# Mutational series of a minibinder against a bacterial response regulatory domain

The target was a bacterial response regulatory domain-containing protein.

Target sequence: MAKRVLVVDDDEGIREVIQLSLESKTDWTVWTAASGKEGISIAQSKPLDLILIDVVMPEEDGIAVYKKLQDRESTRTIPVLLLTGNTDVSDQKEFMALGVDGIITKPFKYEVLAQTIAQTVGW

Starting binder sequence: SLSPAELAAARKALFLSILKALDDLVDALDAAGGDKKAINKAFDTYADTLKRLKKNAPPQLRHLVNGHQRDGRRLRKLRN

Modelled complex:
């Protein structure tokens, strides 16, 4: 059950709340990245079981980051979940059609975030 | 001024309070279902809670609430 997770989100307060939620409930190792560029760098150098990416980011959105991860042999097999506030069914179908492993809709209960992640990816 | 230990404790307390506010928002939205008045009230309560948490936080930590306030505004717009 020891998992290695990367969280990509541009906001410090959001990254830290997610990290606190996951590490307080699990024996997971959580890395964080403030940008897509930093996230891709970590994904290329660390053994990851999952990447959690916020869709809305100011410089490079999470979809663009996902596509870059898919273009690289070293990272394309790492499971990816998107964090999004978008509840539109057709938009979420488009996200899934890109090949992501799942979507977590904001707002979500932090008390059960680790369980939600595990259920979504089949852990 | 706060010591490093006091500031670290205040930071953790702030994050735990934000976690509770988010869980409360989710519960309120679940209870509201499709009721637009209840949805807006849930977001108003969340916004008011974050404003209070930011005002009461040490000045050095107030920026940590900003992203949660921005996400709250964006999430409300998406529900329209």
């Amino acid at each position: 059950m020891a998992k290695r997770v990367l969280v990509v989100d541009d906001d410090e307060g959001i990254r830290e709340v997610i990290q606190l939620s996951l590490e307080s409930k699990t024996d997971w190792t959580v890395w964080t990245a403030a940008s897509g560029k930093e996230g891709i760098s970590i994904a290329q150098s660390k053994p990851l079981d999952l990447i959690l990416i916020d869709v809305v980011m100011p410089e490079e959105d999470g979809i663009a980051v996902y596509k870059k991860l898919q273009d690289r042999e070293s990272t394309r097999t790492i499971p990816v979940l998107l964090l999004t506030g978008n509840t539109d069914v057709s938009d979420q179908k488009e996200f899934m059609a890109l090949g992501v492993d799942g979507i977590i809709t904001k707002p979500f209960k932090y008390e059960v975030l680790a369980q939600t992640i595990a259920q979504t990816v089949g852990w | 001024s706060l010591s490093p230990a006091e500031l670290a404790a205040a930071r953790k307390a702030l994050f735990l309070s934000i976690l509770k506010a988010l869980d409360d928002l989710v519960d309120a939205l679940d209870a509201a279902g499709g009721d637009k008045k209840a949805i807006n009230k849930a977001f108003d309560t969340y916004a008011d809670t974050l404003k209070r948490l930011k005002k009461n936080a040490p000045p050095q930590l107030r920026h940590l609430v900003n992203g949660h306030q921005r996400d709250g505004r964006r999430l409300r717009k998406l529900r329209n």

Computation, not experiment, underlies every structure and every effect on binding reported here.

## Step 1. D71L/L78F

In the starting binder, D71 formed a salt bridge with target K106 near target D54, and L78 rested on target G85. The model indicated that D71L/L78F weakened the interface, so the start remained the running best. F78 reached target G85 and N86, but L71 only grazed target K106. Losing the salt bridge probably cost more than the added packing returned.

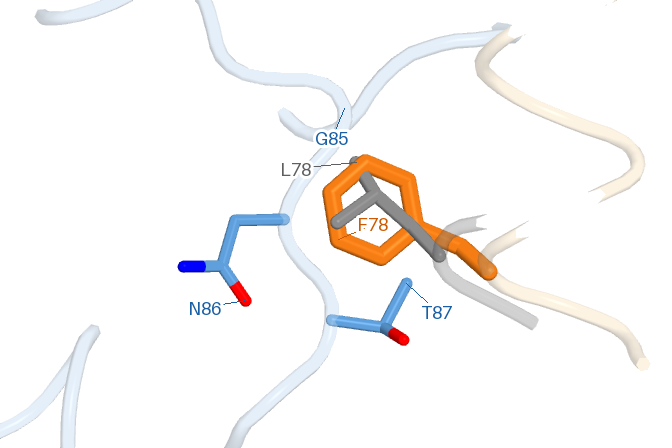
Binder mutation L78F, with the old side chain in gray, the new one in orange and target G85, N86 and T87 in blue. Dashes in these pictures mark polar contacts in a single prediction; the text counts only contacts that most of the models share.

## Step 2. L16E/R70E

Binder L16 lay against target L20, and binder R70 paired with target D11. The binder bearing L16E/R70E was predicted to perform like the running best and was not kept. E16 hardly reached target L20, and E70 had no stable partner, suggesting that neither original contact was essential.

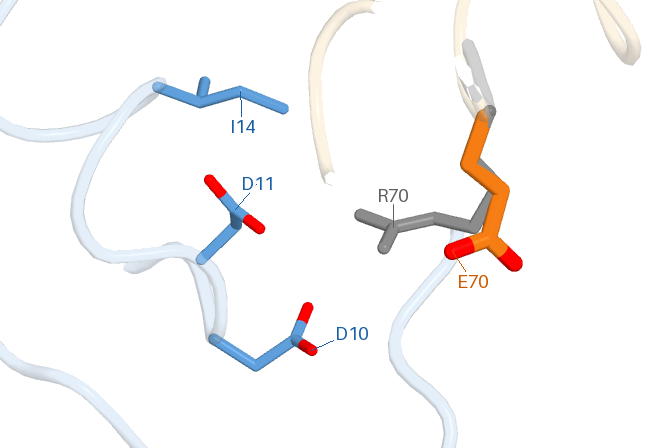
Binder mutation R70E beside target D10, D11 and I14.

## Step 3. V26S/L75K

Binder V26 sat against target P107, F108 and K109, and binder L75 against target K106 and P107. Introducing V26S/L75K greatly decreased predicted affinity, and the pair was dropped. The binder could not be placed reliably, leaving the new contacts unknown. Two polar replacements may have removed the hydrophobic cover around target P107.

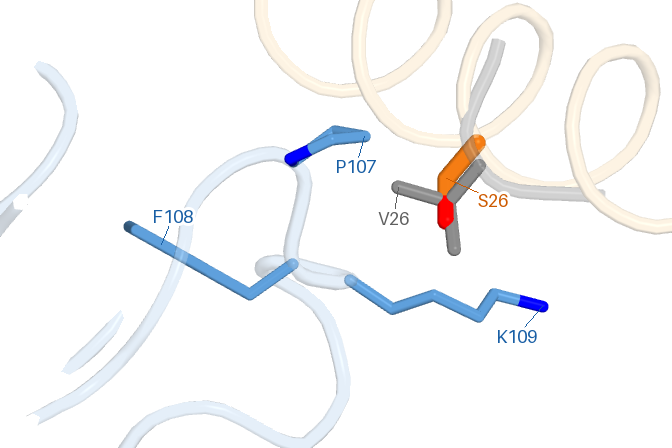
Binder mutation V26S with target P107, F108 and K109.

## Step 4. L19I/L78Q

L19, in binder helix 1, touched target V17 and Y110, while L78, in helix 3, touched target G85. In the model, L19I/L78Q strengthened the interface, and this variant became the running best. I19 kept both partners and added target S21, Q78 stayed on target G85, and binder K12 gained target L20. The β-branched isoleucine may have fitted this largely nonpolar patch better, although neither mutation was tested alone.

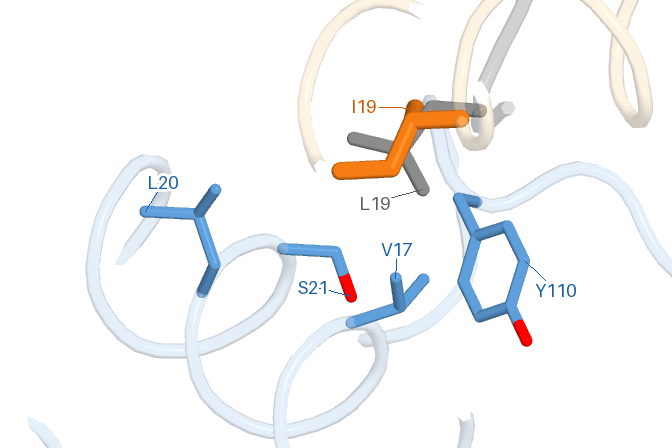
Binder mutation L19I among target V17, L20, S21 and Y110.

## Step 5. I18M/L22I/D23V

Binder I18 and L22 contacted target V17 and Y110, respectively. Binder D23 touched target K109 and hydrogen-bonded to the target backbone at Y110 and E111, close to the latter's negative charge. The binder bearing I18M/L22I/D23V roughly matched the running best in the prediction and was set aside.

I22 and V23 still packed against the target, but M18 receded and the D23 hydrogen bonds disappeared. Relief of charge repulsion, or new salt bridges from binder R11 and R70, may have compensated.

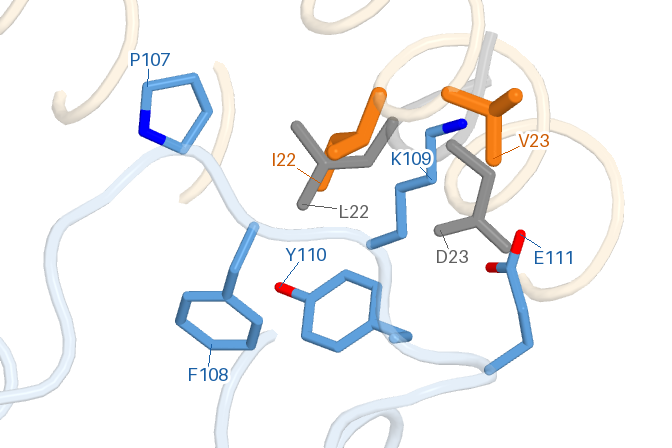
Binder mutations D23V and L22I along target residues P107 to E111.

## Step 6. G67K/H68L

In binder helix 3, the G67 backbone hydrogen-bonded to target D11. Neighboring H68 lay against target G13, I14 and V17 and hydrogen-bonded to the G13 backbone. Introducing G67K/H68L sharply decreased computed affinity, and neither was retained.

K67 formed salt bridges with target D9, D10 and D54, but L68 touched only target I14, and binder R70 lost target D11. The new ion pairs apparently could not offset losing the histidine contacts or accommodating a long side chain in place of glycine.

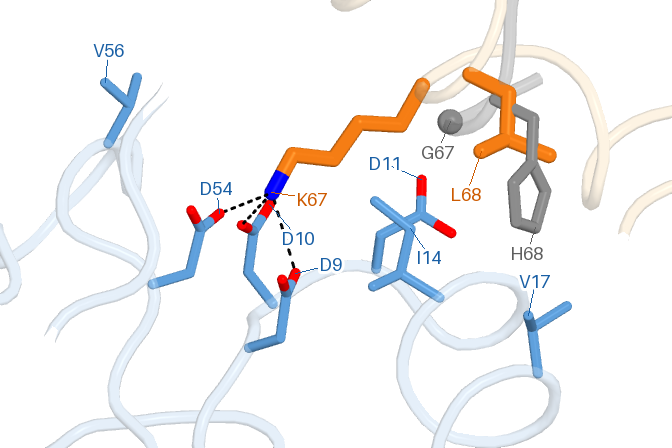
Binder mutations G67K and H68L with target D9, D10, D11, I14, V17 and D54.

## Step 7. I19L/D27L/H68S

Binder I19 contacted target V17, S21 and Y110, binder D27 formed a salt bridge with target K109, and binder H68 covered target G13, I14 and V17. According to the model, I19L/D27L/H68S severely weakened the interface, so the running best stood. L19 exchanged target S21 for L20, while L27 and S68 made only marginal contact. The lost ion pair and the space left by the histidine ring plausibly both contributed.

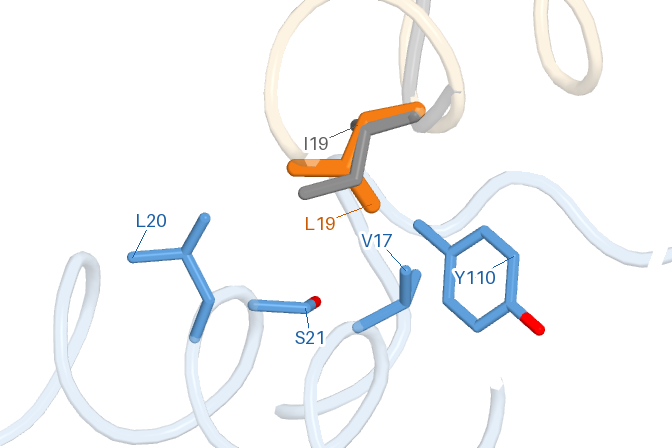
Binder mutation I19L facing target V17, L20, S21 and Y110.

## Step 8. D27Q/H68M

This step again replaced binder D27, the partner of target K109, and binder H68, hydrogen-bonded to target G13. The binder bearing D27Q/H68M was predicted to underperform the running best by a wide margin and was discarded. M68 packed against target I14 and V17 without a hydrogen bond, and Q27 scarcely met target K109. Nonpolar bulk seemed unable to replace the polar interactions at one or both sites.

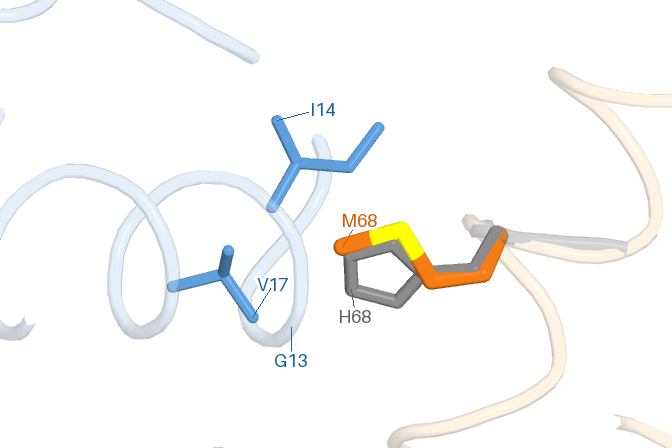
Binder mutation H68M next to target G13, I14 and V17.

## Step 9. V26M/D27E

Binder V26 rested on target P107, F108 and K109, beside the salt bridge from binder D27 to that lysine. Introducing V26M/D27E decreased modelled affinity, and the pair was not carried forward. Both new residues kept their partners, although binder D23 lost its hydrogen bond to the target E111 backbone. The contacts explained little, but longer side chains may have disturbed a close fit.

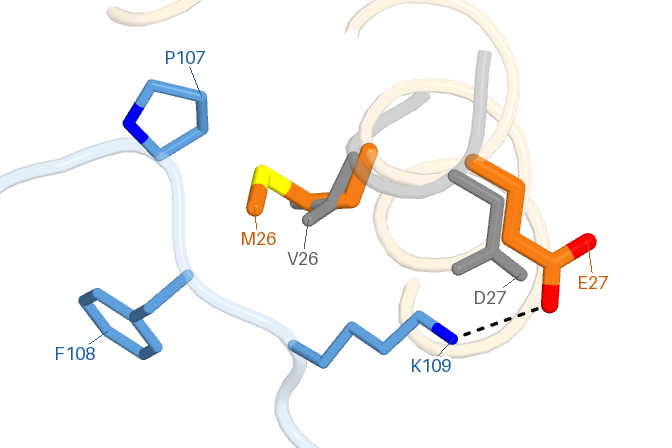
Binder mutations V26M and D27E with target P107, F108 and K109.

## Step 10. H68Y/Q78S

Binder H68 engaged target G13, I14 and V17, and binder Q78 touched target G85. The model suggested that H68Y/Q78S left the interface about as strong, and the running best was unchanged. Y68 packed against target I14, V17 and Y110 and hydrogen-bonded to Y110, while S78 largely withdrew. Unlike leucine, serine or methionine, tyrosine shares histidine's combination of a ring and a polar group, which may explain why it was tolerated.

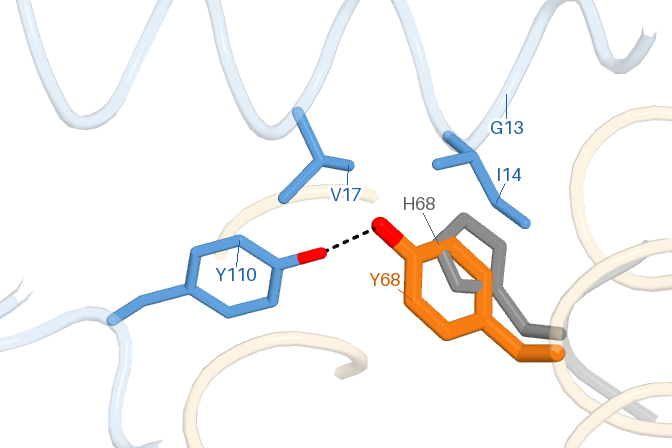
Binder mutation H68Y among target G13, I14, V17 and Y110.

## Step 11. I18M/V26E/Q78S

Binder I18 touched target V17, binder V26 met target P107, F108 and K109, and binder Q78 lay on target G85. Introducing I18M/V26E/Q78S greatly decreased expected affinity, and the variant was rejected. E26 lost target F108 and formed no salt bridge with target K109. Because I18M and Q78S had each appeared in neutral variants, a charge at the hydrophobic position 26 was the likeliest cause.

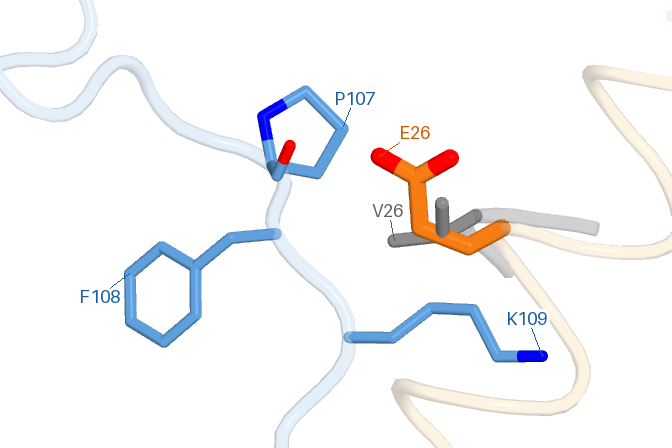
Binder mutation V26E beside target P107, F108 and K109.

## Step 12. F15K/L16F/D71E

Binder F15 lay over target E16 and V17, binder L16 touched target L20, and binder D71 paired with target K106. The binder bearing F15K/L16F/D71E outperformed the running best in the prediction and replaced it.

K15 kept both partners, added target L20 and formed a salt bridge with target E16, as did binder R11. F16 extended to target S24, and E71 retained its salt bridge while reaching target I14. Lysine plausibly suited a site where an acid borders nonpolar residues, but the three contributions could not be separated.

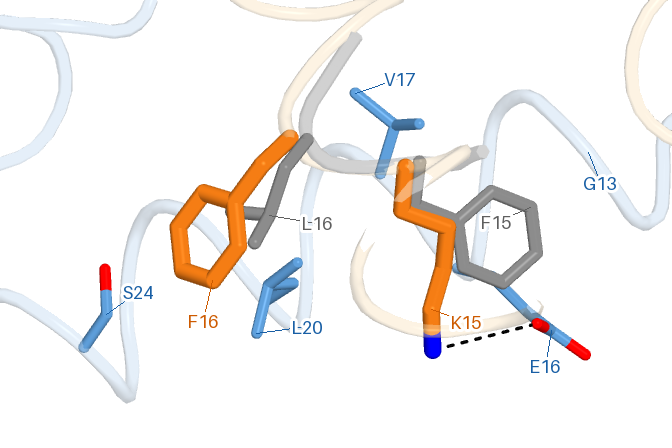
Binder mutations F15K and L16F along target G13, E16, V17, L20 and S24.

## Step 13. K15R/I19R

Binder K15 paired with target E16 and touched V17 and L20, while binder I19 contacted target V17, L20, S21 and Y110. In the model, K15R/I19R greatly weakened the interface, and both were dropped. R15 touched only target E16, without a salt bridge. R19 hydrogen-bonded to target S24 but lost L20 and S21. Bulky, charged guanidinium groups probably fitted poorly around this hydrophobic patch.

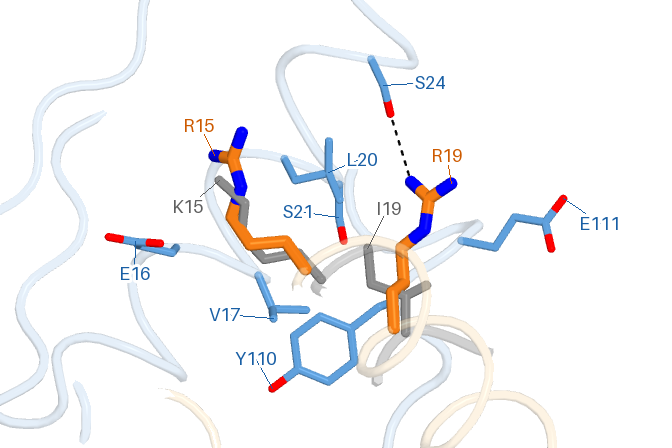
Binder mutations I19R and K15R with target E16, V17, L20, S21, S24 and Y110.

## Step 14. F16Y/L22T

Binder F16 contacted target L20 and S24, and binder L22 leaned on target Y110. The binder bearing F16Y/L22T was predicted to outperform the running best and was carried forward. Y16 kept only target L20, and T22 stayed on target Y110. Binder H68 moved its hydrogen bond from target G13 to Y110 and packed against that ring. The smaller threonine may have made room, although similar hydrogen-bond switches in steps 5 and 11 accompanied no gain.

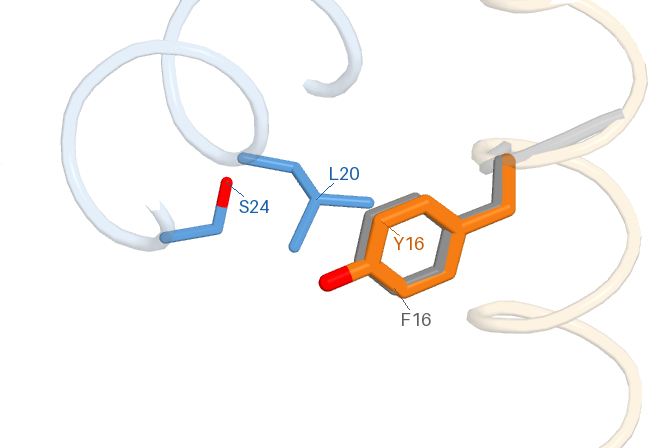
Binder mutation F16Y near target L20 and S24.

## Step 15. I19V/D23P/H63N

Binder I19 touched target V17, L20, S21 and Y110. Binder D23 hydrogen-bonded to the target backbone at Y110 and E111, and binder H63 to target E12. Introducing I19V/D23P/H63N decreased predicted affinity, so the running best stood.

V19 met only target Y110 and E111, and neither P23 nor N63 kept the hydrogen bonds. Since a variant containing D23V had been neutral, likelier causes were reduced packing at position 19, helix strain from proline or the lost H63 bond.

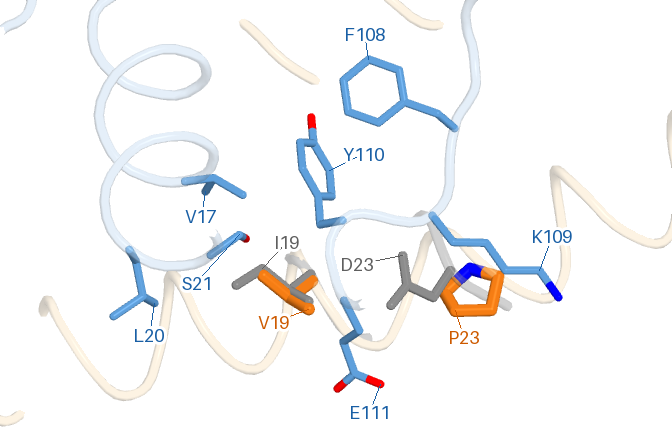
Binder mutations I19V and D23P with target V17, L20, S21, K109, Y110 and E111.

## Step 16. K12L/I18V/R79V

Binder K12 and I18 touched target L20 and V17, respectively, and binder R79 just brushed target P107. The model indicated that K12L/I18V/R79V left the interface essentially intact, and the variant was not adopted. L12 and V18 kept the same partners, while V79 made no lasting contact. The preserved packing probably accounted for the similar result.

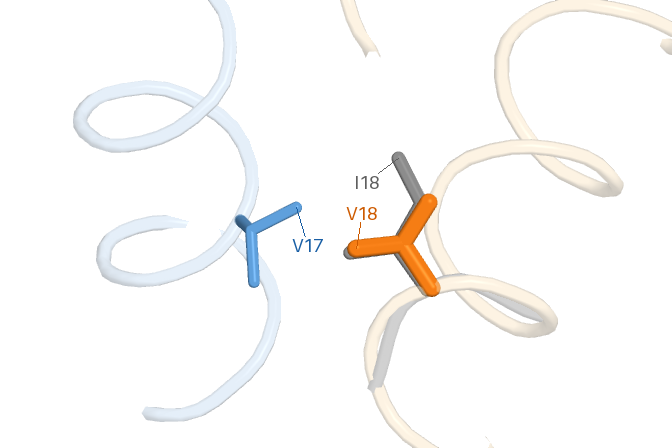
Binder mutation I18V against target V17.

## Final design and preferences of the target

The overall best design came from step 14. It differed from the start by F15K/L16Y/L19I/L22T/D71E/L78Q and was predicted to bind far better, with a confidently modelled interface.

Final binder sequence: SLSPAELAAARKALKYSIIKATDDLVDALDAAGGDKKAINKAFDTYADTLKRLKKNAPPQLRHLVNGHQREGRRLRKQRN

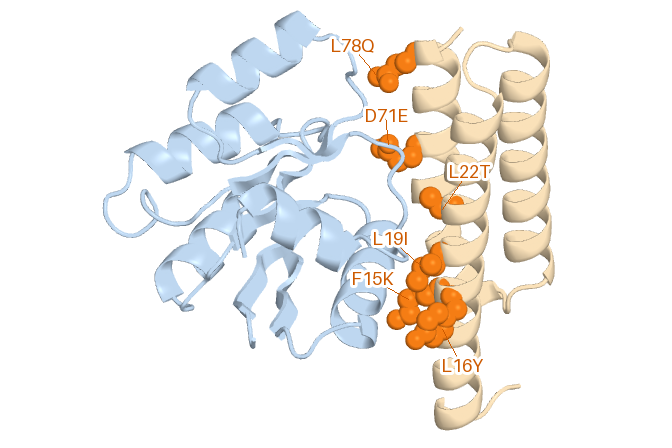
The final complex, with the target in pale blue, the binder in pale orange and side chains that differ from the start as orange spheres.

Because mutations were always made in groups, preferences at single positions remained inferences. On binder helix 1, the predictions favored compact hydrophobic residues: isoleucine at 19 against target V17, L20, S21 and Y110, and valine at 26 against target P107 to K109. Around these, they favored lysine at 15 for target E16, aspartate at 27 for target K109, and tyrosine at 16 together with threonine at 22.

On binder helix 3, they favored a hydrogen-bonding ring, histidine or tyrosine, at 68 against target I14, V17 and Y110, and an acid at 71 for target K106, with G67 and L75 retained. Binder positions 12, 18, 70 and 79 tolerated the replacements tried, and position 78 accepted a small polar residue.

The predictions argued against polar or longer side chains at binder position 26, nonaromatic residues at 68, arginines at 15 and 19, loss of the acids at 27 and 71, and possibly proline at 23. Extra salt bridges did not rescue variants that gave up central packing.